# Reading a Nanobody Interface: Changes Against a HIT Domain-Containing Protein

The target is a HIT domain-containing protein, a member of a family named for its histidine-triad motif. The binder is a nanobody, a single antibody domain that makes contact mainly through three loops, CDR1, CDR2 and CDR3. Every structure and every binding effect described here is computed; none has been measured in a laboratory.

Target sequence: MTTVFTRIINGELPGRFVYRDDEVVAFLTIEPLRYGHVLVVPVEEVDRWTDLSPALWARLNEVAQQVGVAVREAFGSARAGYIIAGFDVPHTHIHVFPTDRMSEYDFSRAMAMDATDPELMDDAANRIRAALGTDAEGRPQ

Starting design: EVQLVESGGGLVQAGESLRLSCAASGSIASFAVVGWYRQPPGKQREGVAAIFGEGITEYAESVKGRFAISKANAKNTVYLQMNSLRPEDTAVYYCKVEGWVRSYWGQGTQVTVSS

Computed backbone of the complex, before any changes:
């Protein structure tokens, strides 16, 4: 079956994109560890990051690093977190999020989708886009 | 945490229908995907039907045109209408609600289709 991320990438479901090009997208997770939590995702539907081509893996991480810089700047956090887990959605995705302490690395503490404030989610996306220099749809300017 | 309880399974003859229900202890509108999986005897669990968001459905090729997934957000319930059942539909059927970092499964309900 098609992954939920492919449906978002194809425009069939909504997403708050902060970056997009032909190979890689980045959009806010609907279940953030904290506001500003981004998923960096290849357009190609590959379950395990270990099965990506070396070129796509490199490109994915170039974007993840740019997103990491942007979330630190936008949120003033001590660090940008970086996690690959992949047990729930079988489509490679890198979690990149602003973080100030180790205890924030705990998905059991993630906000449920219905517990997030849509205005704060929109604000987070706008701040990250501004830091990345991307437009409202995540396209580089 | 969400608890999921499936019901409506049982023994039926080929060609008959069953309707499975999956009652959730919390809001199913909070999940991006709700769906049904099945595990036939001696085989791996496989996807049967899913709803993405509020209206995009996908079905396994083997059940297209025979099965219909639906949900009632007000009742926190997911349904699977199974028509024209075949012996190869015999399986334990599982409900799933899928978040992006957390997903929940039901315990399953047995469906047995005799020829």
């Amino acid at each position: 079956m098609t992954t939920v991320f492919t449906r978002i990438i194809n425009g069939e479901l909504p997403g708050r994109f902060v970056y997009r090009d032909d190979e890689v997208v980045a959009f806010l997770t609907i279940e953030p560890l904290r506001y500003g939590h981004v998923l960096v995702v290849p357009v190609e539907e590959v379950d395990r990051w270990t099965d990506l081509s070396p070129a796509l893996w490199a490109r994915l991480n170039e974007v993840a690093q740019q997103v990491g810089v942007a979330v630190r700047e936008a949120f003033g956090s001590a660090r940008a977190g970086y996690i690959i887990a992949g047990f729930d959605v079988p489509h490679t995705h890198i979690h990149v999020f602003p973080t100030d302490r180790m205890s924030e690395y705990d998905f059991s503490r993630a906000m449920a989708m219905d517990a997030t404030d849509p205005e704060l989610m929109d604000d987070a996306a706008n701040r990250i886009r501004a830091a990345l220099g991307t437009d409202a749809e995540g396209r580089p300017q | 945490e969400v608890q999921l309880v499936e019901s409506g399974g049982g023994l039926v003859q080929a060609g008959e229908s069953l309707r499975l229900s999956c009652a959730a202890s919390g809001s199913i509108a909070s999940f991006a995907v709700v769906g049904w999986y099945r595990q036939p005897p001696g085989k791996q669990r496989e996807g049967v039907a899913a709803i993405f968001g509020e209206g995009i459905t996908e079905y396994a090729e083997s059940v297209k045109g025979r099965f219909a997934i639906s949900k009632a957000n007000a009742k926190n319930t997911v349904y699977l209408q199974m028509n024209s059942l075949r012996p190869e539909d015999t399986a334990v059927y599982y409900c799933k609600v899928e978040g992006w970092v957390r997903s929940y499964w039901g315990q399953g309900t047995q469906v047995t289709v005799s020829s």

Binder residues are numbered straight along the chain shown, not by an antibody scheme.

In the starting model, CDR2 lies over the target's first residues. Binder Phe52 rests against target Val4 and Arg7, and binder Glu58 forms a salt bridge with target Arg7 and a hydrogen bond to the backbone of target Thr2. CDR3 covers the centre. There, binder Trp100 sits among target Phe5, Ile8, Phe27, Thr29, Ile30 and Leu39, while binder Val101 touches target Glu31 and Phe107. The side chain of binder Arg102 bonds to the backbone of target Phe107 and Ala110. CDR1 adds a smaller contribution: binder Val33 meets target Val4, and binder Ser30 hydrogen-bonds to target Asp114.

This design is the first baseline. Each trial changes the current baseline, and a variant replaces it only if it is predicted to do better.

## 1. Phe52Tyr/Gly99Ala

The first trial changes one CDR2 residue and one CDR3 residue. The variant is far less likely to bind, by the model, and the baseline stays.

In the baseline, binder Phe52 lies against target Val4 and Arg7, while binder Gly99 only grazes target Glu31, Asp88 and Val89. The model finds no dependable placement for the variant, so its new contacts cannot be read. Both changes are chemically modest, and the old contacts do not explain so large a drop or show which change matters.

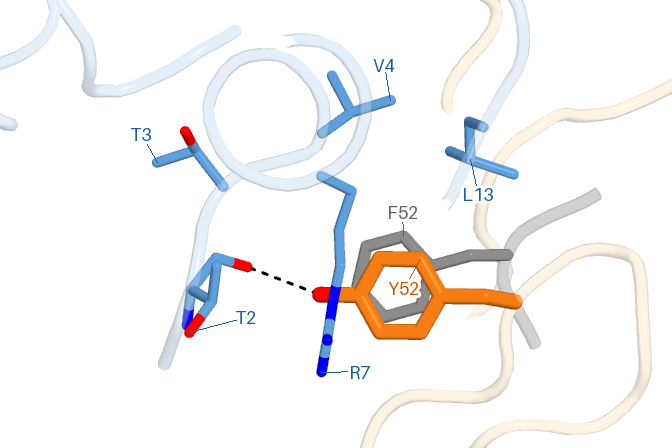
Phe52Tyr beside target Thr2, Thr3, Val4, Arg7 and Leu13, with the old side chain gray, the new one orange and the target's residues blue. In every panel, a dashed line is a polar contact in that particular model; the text goes by what most predictions agree on, which may be fewer bonds.

## 2. Glu98Gln/Trp100Met

Both changes fall in CDR3. The pair outperforms the baseline in silico and becomes the new baseline.

Residue 98 of the binder stays in light contact with target Val4, Asp88 and Val89. Met100 reaches target Val4, Phe5 and Ile30, a smaller set than Trp100 had, but its backbone keeps the hydrogen bond to target Glu31. One possible reason for the gain is charge: Gln98 no longer places a negative group near the target's negative Asp88. The trial does not separate this from the effect of Met100.

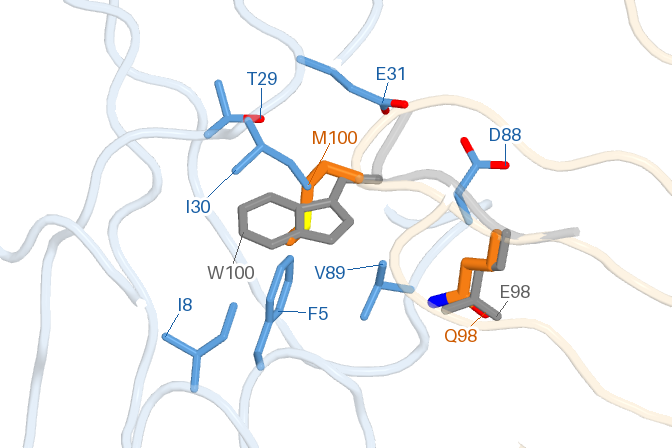
Trp100Met and Glu98Gln near target Phe5, Ile8, Thr29, Ile30, Glu31, Asp88 and Val89.

## 3. Glu58Asp/Val101Asn

Here a CDR2 acid is shortened and a CDR3 hydrophobic residue becomes polar. The predicted effect is negative, and the baseline is kept.

In the baseline, binder Glu58 touches target Met1 and Thr2, bonds to both the backbone and side chain of Thr2, and pairs with target Arg7. Asp58 keeps the salt bridge and the backbone bond but loses the bond to the Thr2 side chain. Asn101 gains a side-chain bond to the backbone of target Glu31, yet binder Arg102 loses its bond to target Phe107. The shorter reach of Asp may contribute, though Asn101 could be equally responsible.

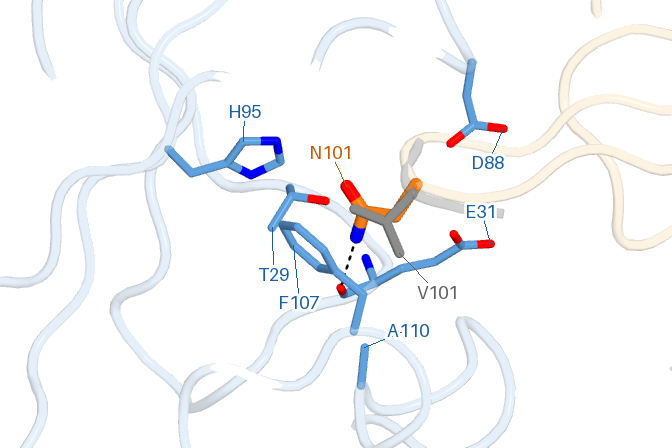
Val101Asn near target Thr29, Glu31, Asp88, His95, Phe107 and Ala110.

## 4. Ser30Ile/Glu58Gln/Arg102Gln

This trial touches all three loops. The variant underperforms in silico, so the baseline does not move.

Ile30 swaps the hydrogen bond to target Asp114 for contact with target Met113 and Asp114. Gln58 still bonds to the Thr2 backbone and to target Arg7, but the salt bridge is gone. Gln102 keeps its side-chain bond to the backbone of target Phe107 and loses the one to Ala110. A likely factor is that Gln, being neutral, cannot replace the charge pairing of Glu58 with Arg7. With three changes made at once, that remains an inference.

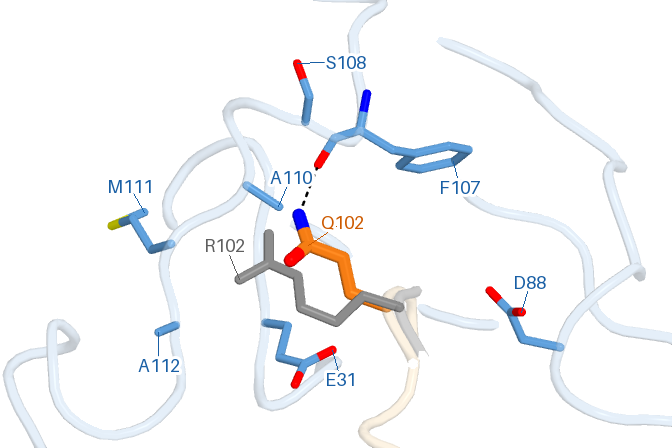
Arg102Gln near target Glu31, Asp88, Phe107, Ser108, Ala110, Met111 and Ala112.

## 5. Val33Arg/Val101Gly

A CDR1 valine becomes a long charged residue, and a CDR3 valine loses its side chain. The change is predicted to destabilize the complex severely, and the baseline stands.

Before the change, binder Val33 rests on target Val4, and binder Val101 touches target Glu31 and Phe107 while its backbone bonds to Glu31. The variant has no pose firm enough to interpret. Gly101 has no side chain to fill the space Val101 occupied, which may be part of the problem, but Arg33 could also be to blame.

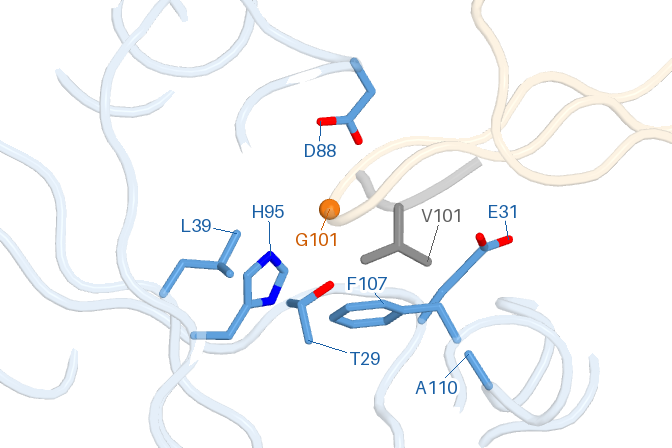
Val101Gly near target Thr29, Glu31, Leu39, Asp88, His95, Phe107 and Ala110.

## 6. Ile56Tyr/Gln98Tyr/Val101Ile

Two positions receive large aromatic rings, and a third gains a slightly larger hydrophobic side chain. By the model, this variant is much less likely to bind; the baseline holds.

In the baseline, binder Ile56 sits against target Arg7 and Glu12, Gln98 lightly meets target Val4, Asp88 and Val89, and Val101 touches target Glu31 and Phe107. No trustworthy arrangement emerges for the variant. The added bulk of the two tyrosines is a plausible cause, while Val101Ile is the mildest of the three changes. The trial cannot assign the blame.

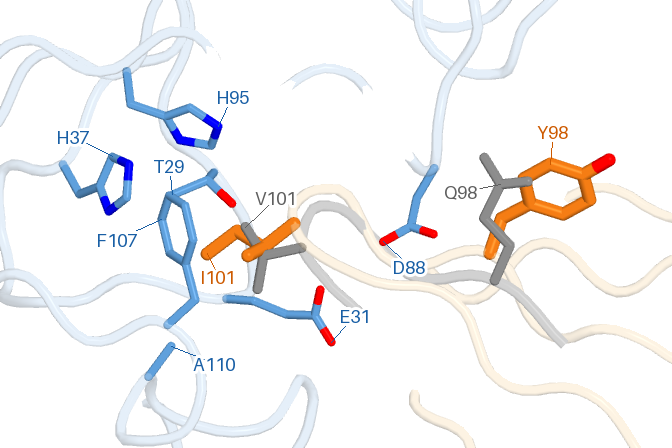
Val101Ile and Gln98Tyr near target Thr29, Glu31, His37, Asp88, His95, Phe107 and Ala110.

## 7. Phe52Tyr/Gly55Asp/Thr57Ile

All three changes are in CDR2, and Phe52Tyr appears again with new partners. The variant is more likely to bind, by the model, and becomes the baseline.

Tyr52 keeps the contacts Phe52 had with target Thr2, Val4 and Arg7, and its side chain adds a hydrogen bond to the backbone of Thr2. Binder residues 55 and 57 have no steady contact with the target before or after. The tyrosine hydroxyl, a polar group added to a retained ring, is therefore the most visible candidate for the gain, though the other two changes may help indirectly.

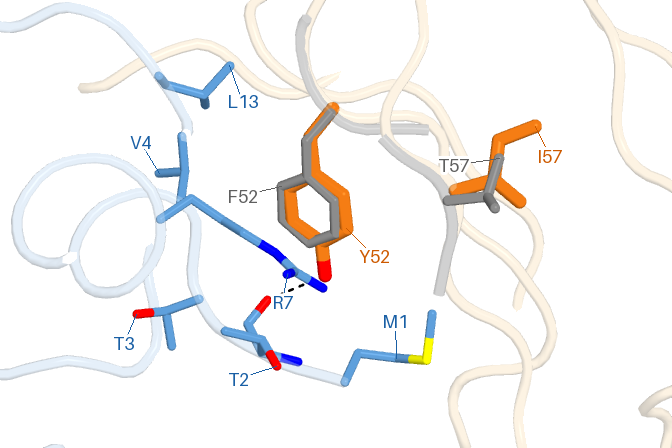
Phe52Tyr and Thr57Ile near target Met1, Thr2, Thr3, Val4, Arg7 and Leu13.

## 8. Tyr52Asp/Met100Ile

One change replaces the CDR2 aromatic with an acid; the other alters the central CDR3 side chain. The predicted effect is strongly negative, leaving the baseline in place.

Binder Tyr52 had been touching target Thr2, Val4 and Arg7 and bonding to the Thr2 backbone. Met100 had been covering target Phe5, Thr29, Ile30 and Leu39. The variant's position is too uncertain to show what replaces these contacts. Asp52 lacks the ring that made the broad contact, which may matter, but the effect of Ile100 is not isolated.

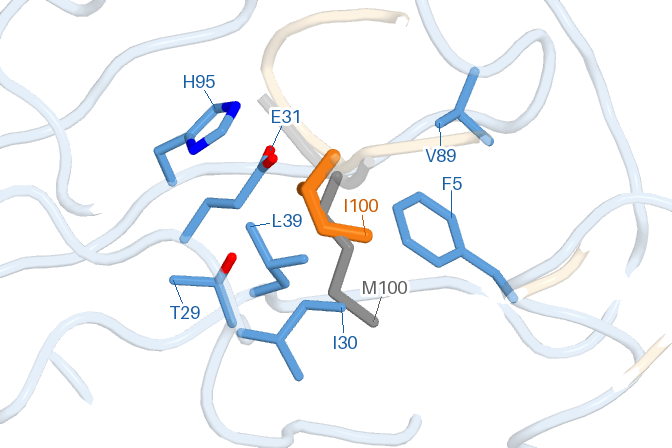
Met100Ile near target Phe5, Thr29, Ile30, Glu31, Leu39, Val89 and His95.

## 9. Ala50Phe/Val101Tyr

Both changes introduce an aromatic ring, one in CDR2 and one in CDR3. The variant falls far behind the baseline in silico and is set aside.

This time there is a pose to read. Phe50 makes fuller contact with target Met1 than Ala50 did. Tyr101 touches target Thr29, Glu31, His95, Phe107 and Ala110, and its side chain bonds to the Glu31 backbone, but the bond from the binder's own backbone to Glu31 disappears. The extra contacts do not account for the poor result. Excess bulk at one or both positions is a possible reason.

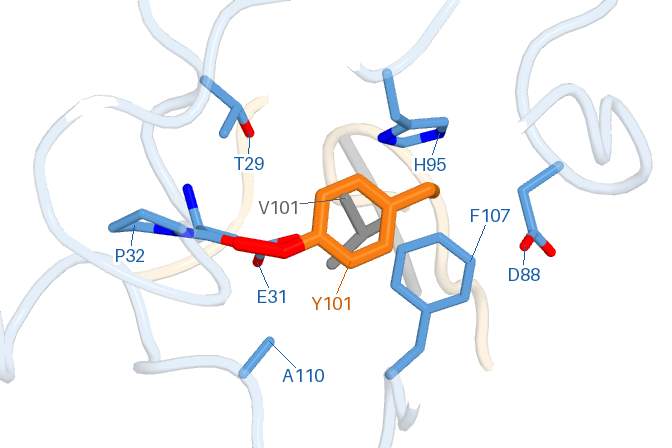
Val101Tyr near target Thr29, Glu31, Pro32, Asp88, His95, Phe107 and Ala110.

## 10. Ile56Met/Arg102Tyr

A CDR2 hydrophobic residue is exchanged for another, and a CDR3 arginine becomes tyrosine. The pair is predicted to destabilize the complex by a wide margin; the baseline remains.

Binder Ile56 had rested on target Arg7 and Glu12. Binder Arg102 had touched target Glu31 and Ala110 and bonded to the backbone of Phe107 and Ala110. The variant offers no reliable contacts in their place. Tyr102 lacks arginine's positive charge beside the negative Glu31, a plausible loss, but Ile56Met changed too.

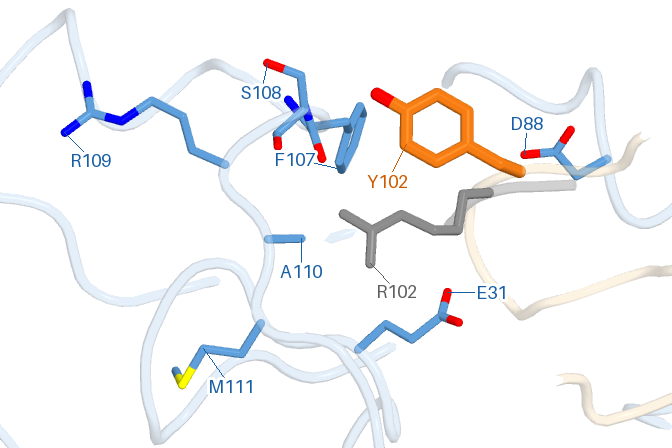
Arg102Tyr near target Glu31, Asp88, Phe107, Ser108, Arg109, Ala110 and Met111.

## 11. Gly99Ala/Val101Ile

Two CDR3 residues each become slightly larger, and both changes have appeared before with other partners. Together they are predicted to stabilize the complex, and the variant becomes the baseline.

Ala99 now makes firm contact with target Glu31 and Met113. Ile101 shifts from target Glu31, His95 and Phe107 to target Phe5, Leu39, Asp88 and Val89, and its backbone keeps the bond to Glu31. Nearby, binder Phe31 gains contact with Met113, while binder Ser30 loses its bond to target Asp114. The larger hydrophobic surface of Ile101 may suit Phe5 and Leu39, although Ala99 shares any credit.

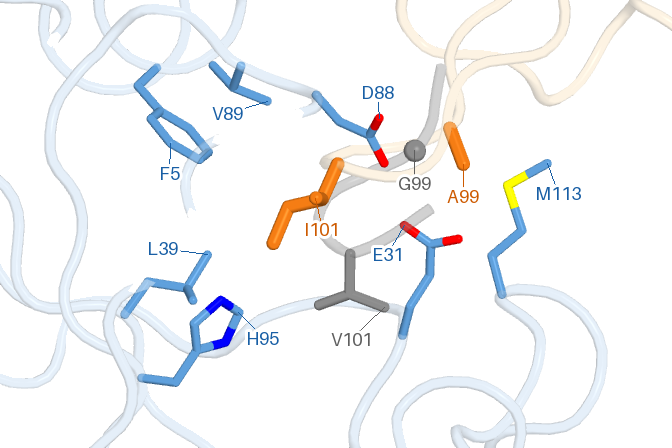
Val101Ile and Gly99Ala near target Phe5, Glu31, Leu39, Asp88, Val89, His95 and Met113.

## 12. Gly53Asn/Ala99Pro

This trial adds a side chain in CDR2 and puts proline into CDR3. By the model, the variant is far less likely to bind, and the baseline carries on.

Asn53 leans more fully on target Leu13 than Gly53 did, and Pro99 keeps the contacts with target Glu31 and Met113. Elsewhere, binder Gln98 loses target Val4 and binder Met100 loses target Phe5. These losses seem too small to explain the size of the drop. The extra size at residue 53 may be unwelcome, but Pro99 is an equal suspect.

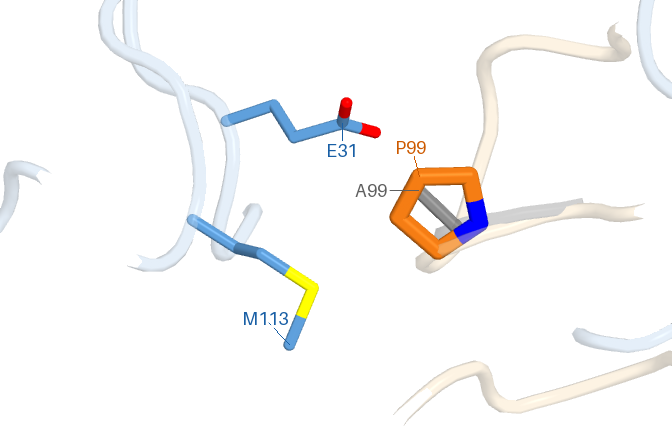
Ala99Pro near target Glu31 and Met113.

## 13. Glu58Asp/Arg102Leu

The shorter acid returns at residue 58, now beside a nonpolar replacement for Arg102. The predicted effect is negative and large, so the baseline is unchanged.

As before, Asp58 retains the salt bridge with target Arg7 and the bond to the Thr2 backbone but loses the bond to the Thr2 side chain. Leu102 keeps its own backbone's bond to target Glu31, but the side-chain bond to the backbone of target Phe107 is gone. Leucine's nonpolar side chain cannot form that bond, which may explain part of the result.

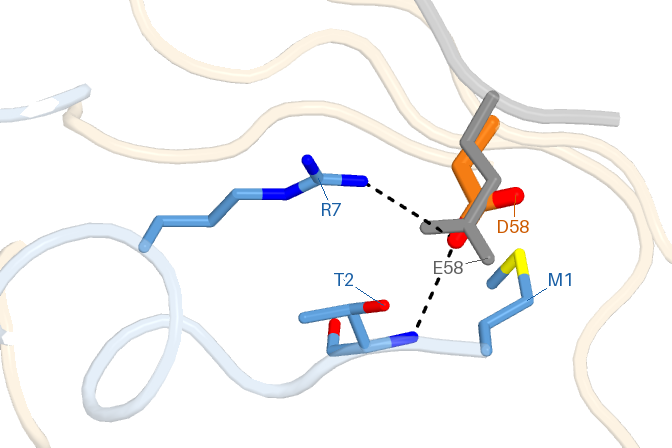
Glu58Asp near target Met1, Thr2 and Arg7.

## 14. Ser30Phe/Gly53Ile/Ile101Glu

Two small residues become large hydrophobic ones, and a CDR3 hydrophobic residue becomes an acid. The variant badly underperforms in silico, and the baseline is retained.

In the baseline, binder Ser30 touches target Met113, Gly53 skims target Leu13, and Ile101 sits among target Phe5, Leu39, Asp88 and Val89. The model does not commit to a position for the variant. Glu101 would bring a negative charge to a site holding hydrophobic residues and the negative Asp88, a likely mismatch, though the other changes are not cleared.

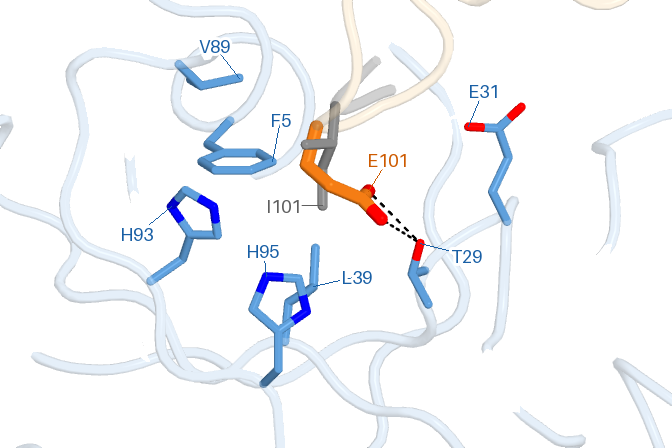
Ile101Glu near target Phe5, Thr29, Glu31, Leu39, Val89, His93 and His95.

## 15. Phe31Tyr/Glu58Gly/Tyr59Arg

One CDR1 change joins two neighbouring changes in CDR2. The combination is predicted to destabilize the complex strongly, and the baseline is kept.

Binder Phe31 had touched target Met113, and Tyr59 had made slight contact with target Met1. Glu58 had joined target Arg7 in a salt bridge and bonded to Thr2. No settled pose shows what follows. Gly58 has no side chain with which to make those polar contacts, a probable contributor, but the shares of Tyr31 and Arg59 are unknown.

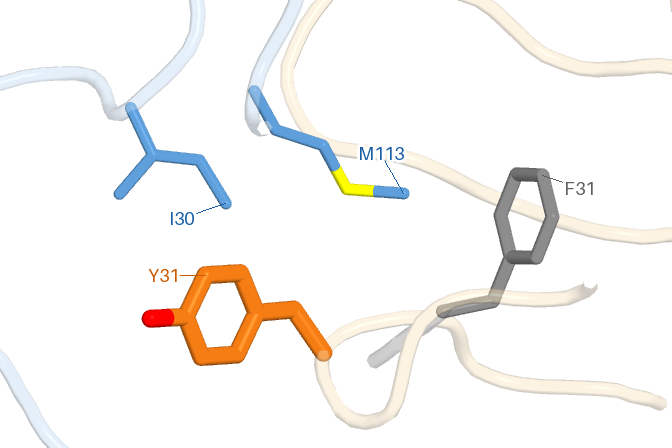
Phe31Tyr, laid onto the earlier design's pose, near target Ile30 and Met113.

## 16. Gly53Leu/Ile56Thr

Both changes are in CDR2: one adds a hydrophobic side chain, and the other makes a hydrophobic residue smaller and more polar. The variant is much less likely to bind, by the model, and the baseline stays.

Leu53 settles against target Pro14. Thr56 has only slight contact with target Arg7, where Ile56 had rested on target Glu12. Binder Tyr52 also loses its bond to the Thr2 backbone and its contacts with target Thr2 and Leu13. The bulk of Leu53 may disturb this neighbouring tyrosine, but Ile56Thr could do the same.

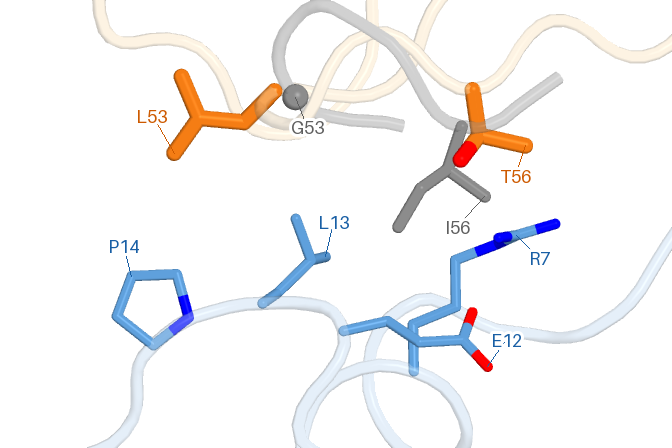
Ile56Thr and Gly53Leu near target Arg7, Glu12, Leu13 and Pro14.

## The best design

The baseline adopted in trial 11 is the overall best, and it is predicted to bind far better than the starting design.

Final design: EVQLVESGGGLVQAGESLRLSCAASGSIASFAVVGWYRQPPGKQREGVAAIYGEDIIEYAESVKGRFAISKANAKNTVYLQMNSLRPEDTAVYYCKVQAMIRSYWGQGTQVTVSS

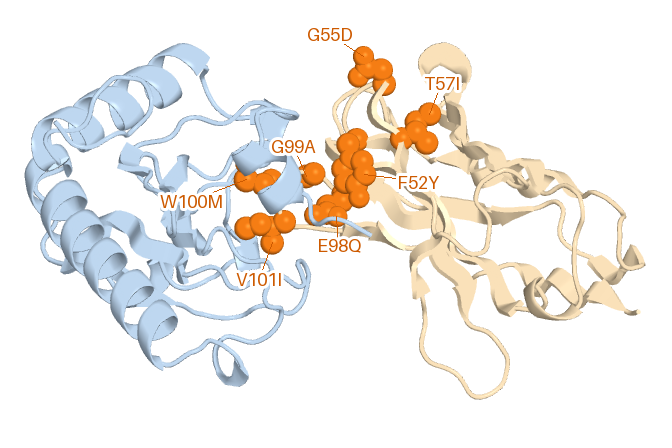
The whole final complex, with the target pale blue, the binder pale orange and the side chains that differ from the start shown as orange spheres.

## What this target wants from a binder

Since changes were always made in groups, these lessons are what the predictions favor, not isolated effects.

Over the target's first residues, the predictions favor an aromatic side chain at binder residue 52, with Tyr able to rest on the surface and bond to the Thr2 backbone. They also favor Glu at 58, which pairs with target Arg7 and bonds to Thr2. Asp, Gln and Gly there all appear in losing combinations, even though Asp keeps the salt bridge. Ile is the best residue tried at 56, and Gly at 53, where every larger side chain tested came with a large predicted loss.

In the centre, residue 101 favors a mid-sized hydrophobic side chain: Val serves, and Ile does well alongside Ala99. Asn, Gly, Tyr and Glu all sit in losing variants. Met at 100 and Gln at 98 arrived together in a winning pair, so their separate value is unknown. Arg at 102 looks worth keeping for its side-chain bond to the Phe107 backbone; Gln kept that bond and still lost in company.

In CDR1, the best design keeps Val33 against target Val4, and Ser30 and Phe31 against target Met113.

The main things to avoid are negative charge near target Asp88, loss of the acid facing Arg7, and bulky additions where the binder already fits closely. Extra contacts alone are a poor guide, as trial 9 shows.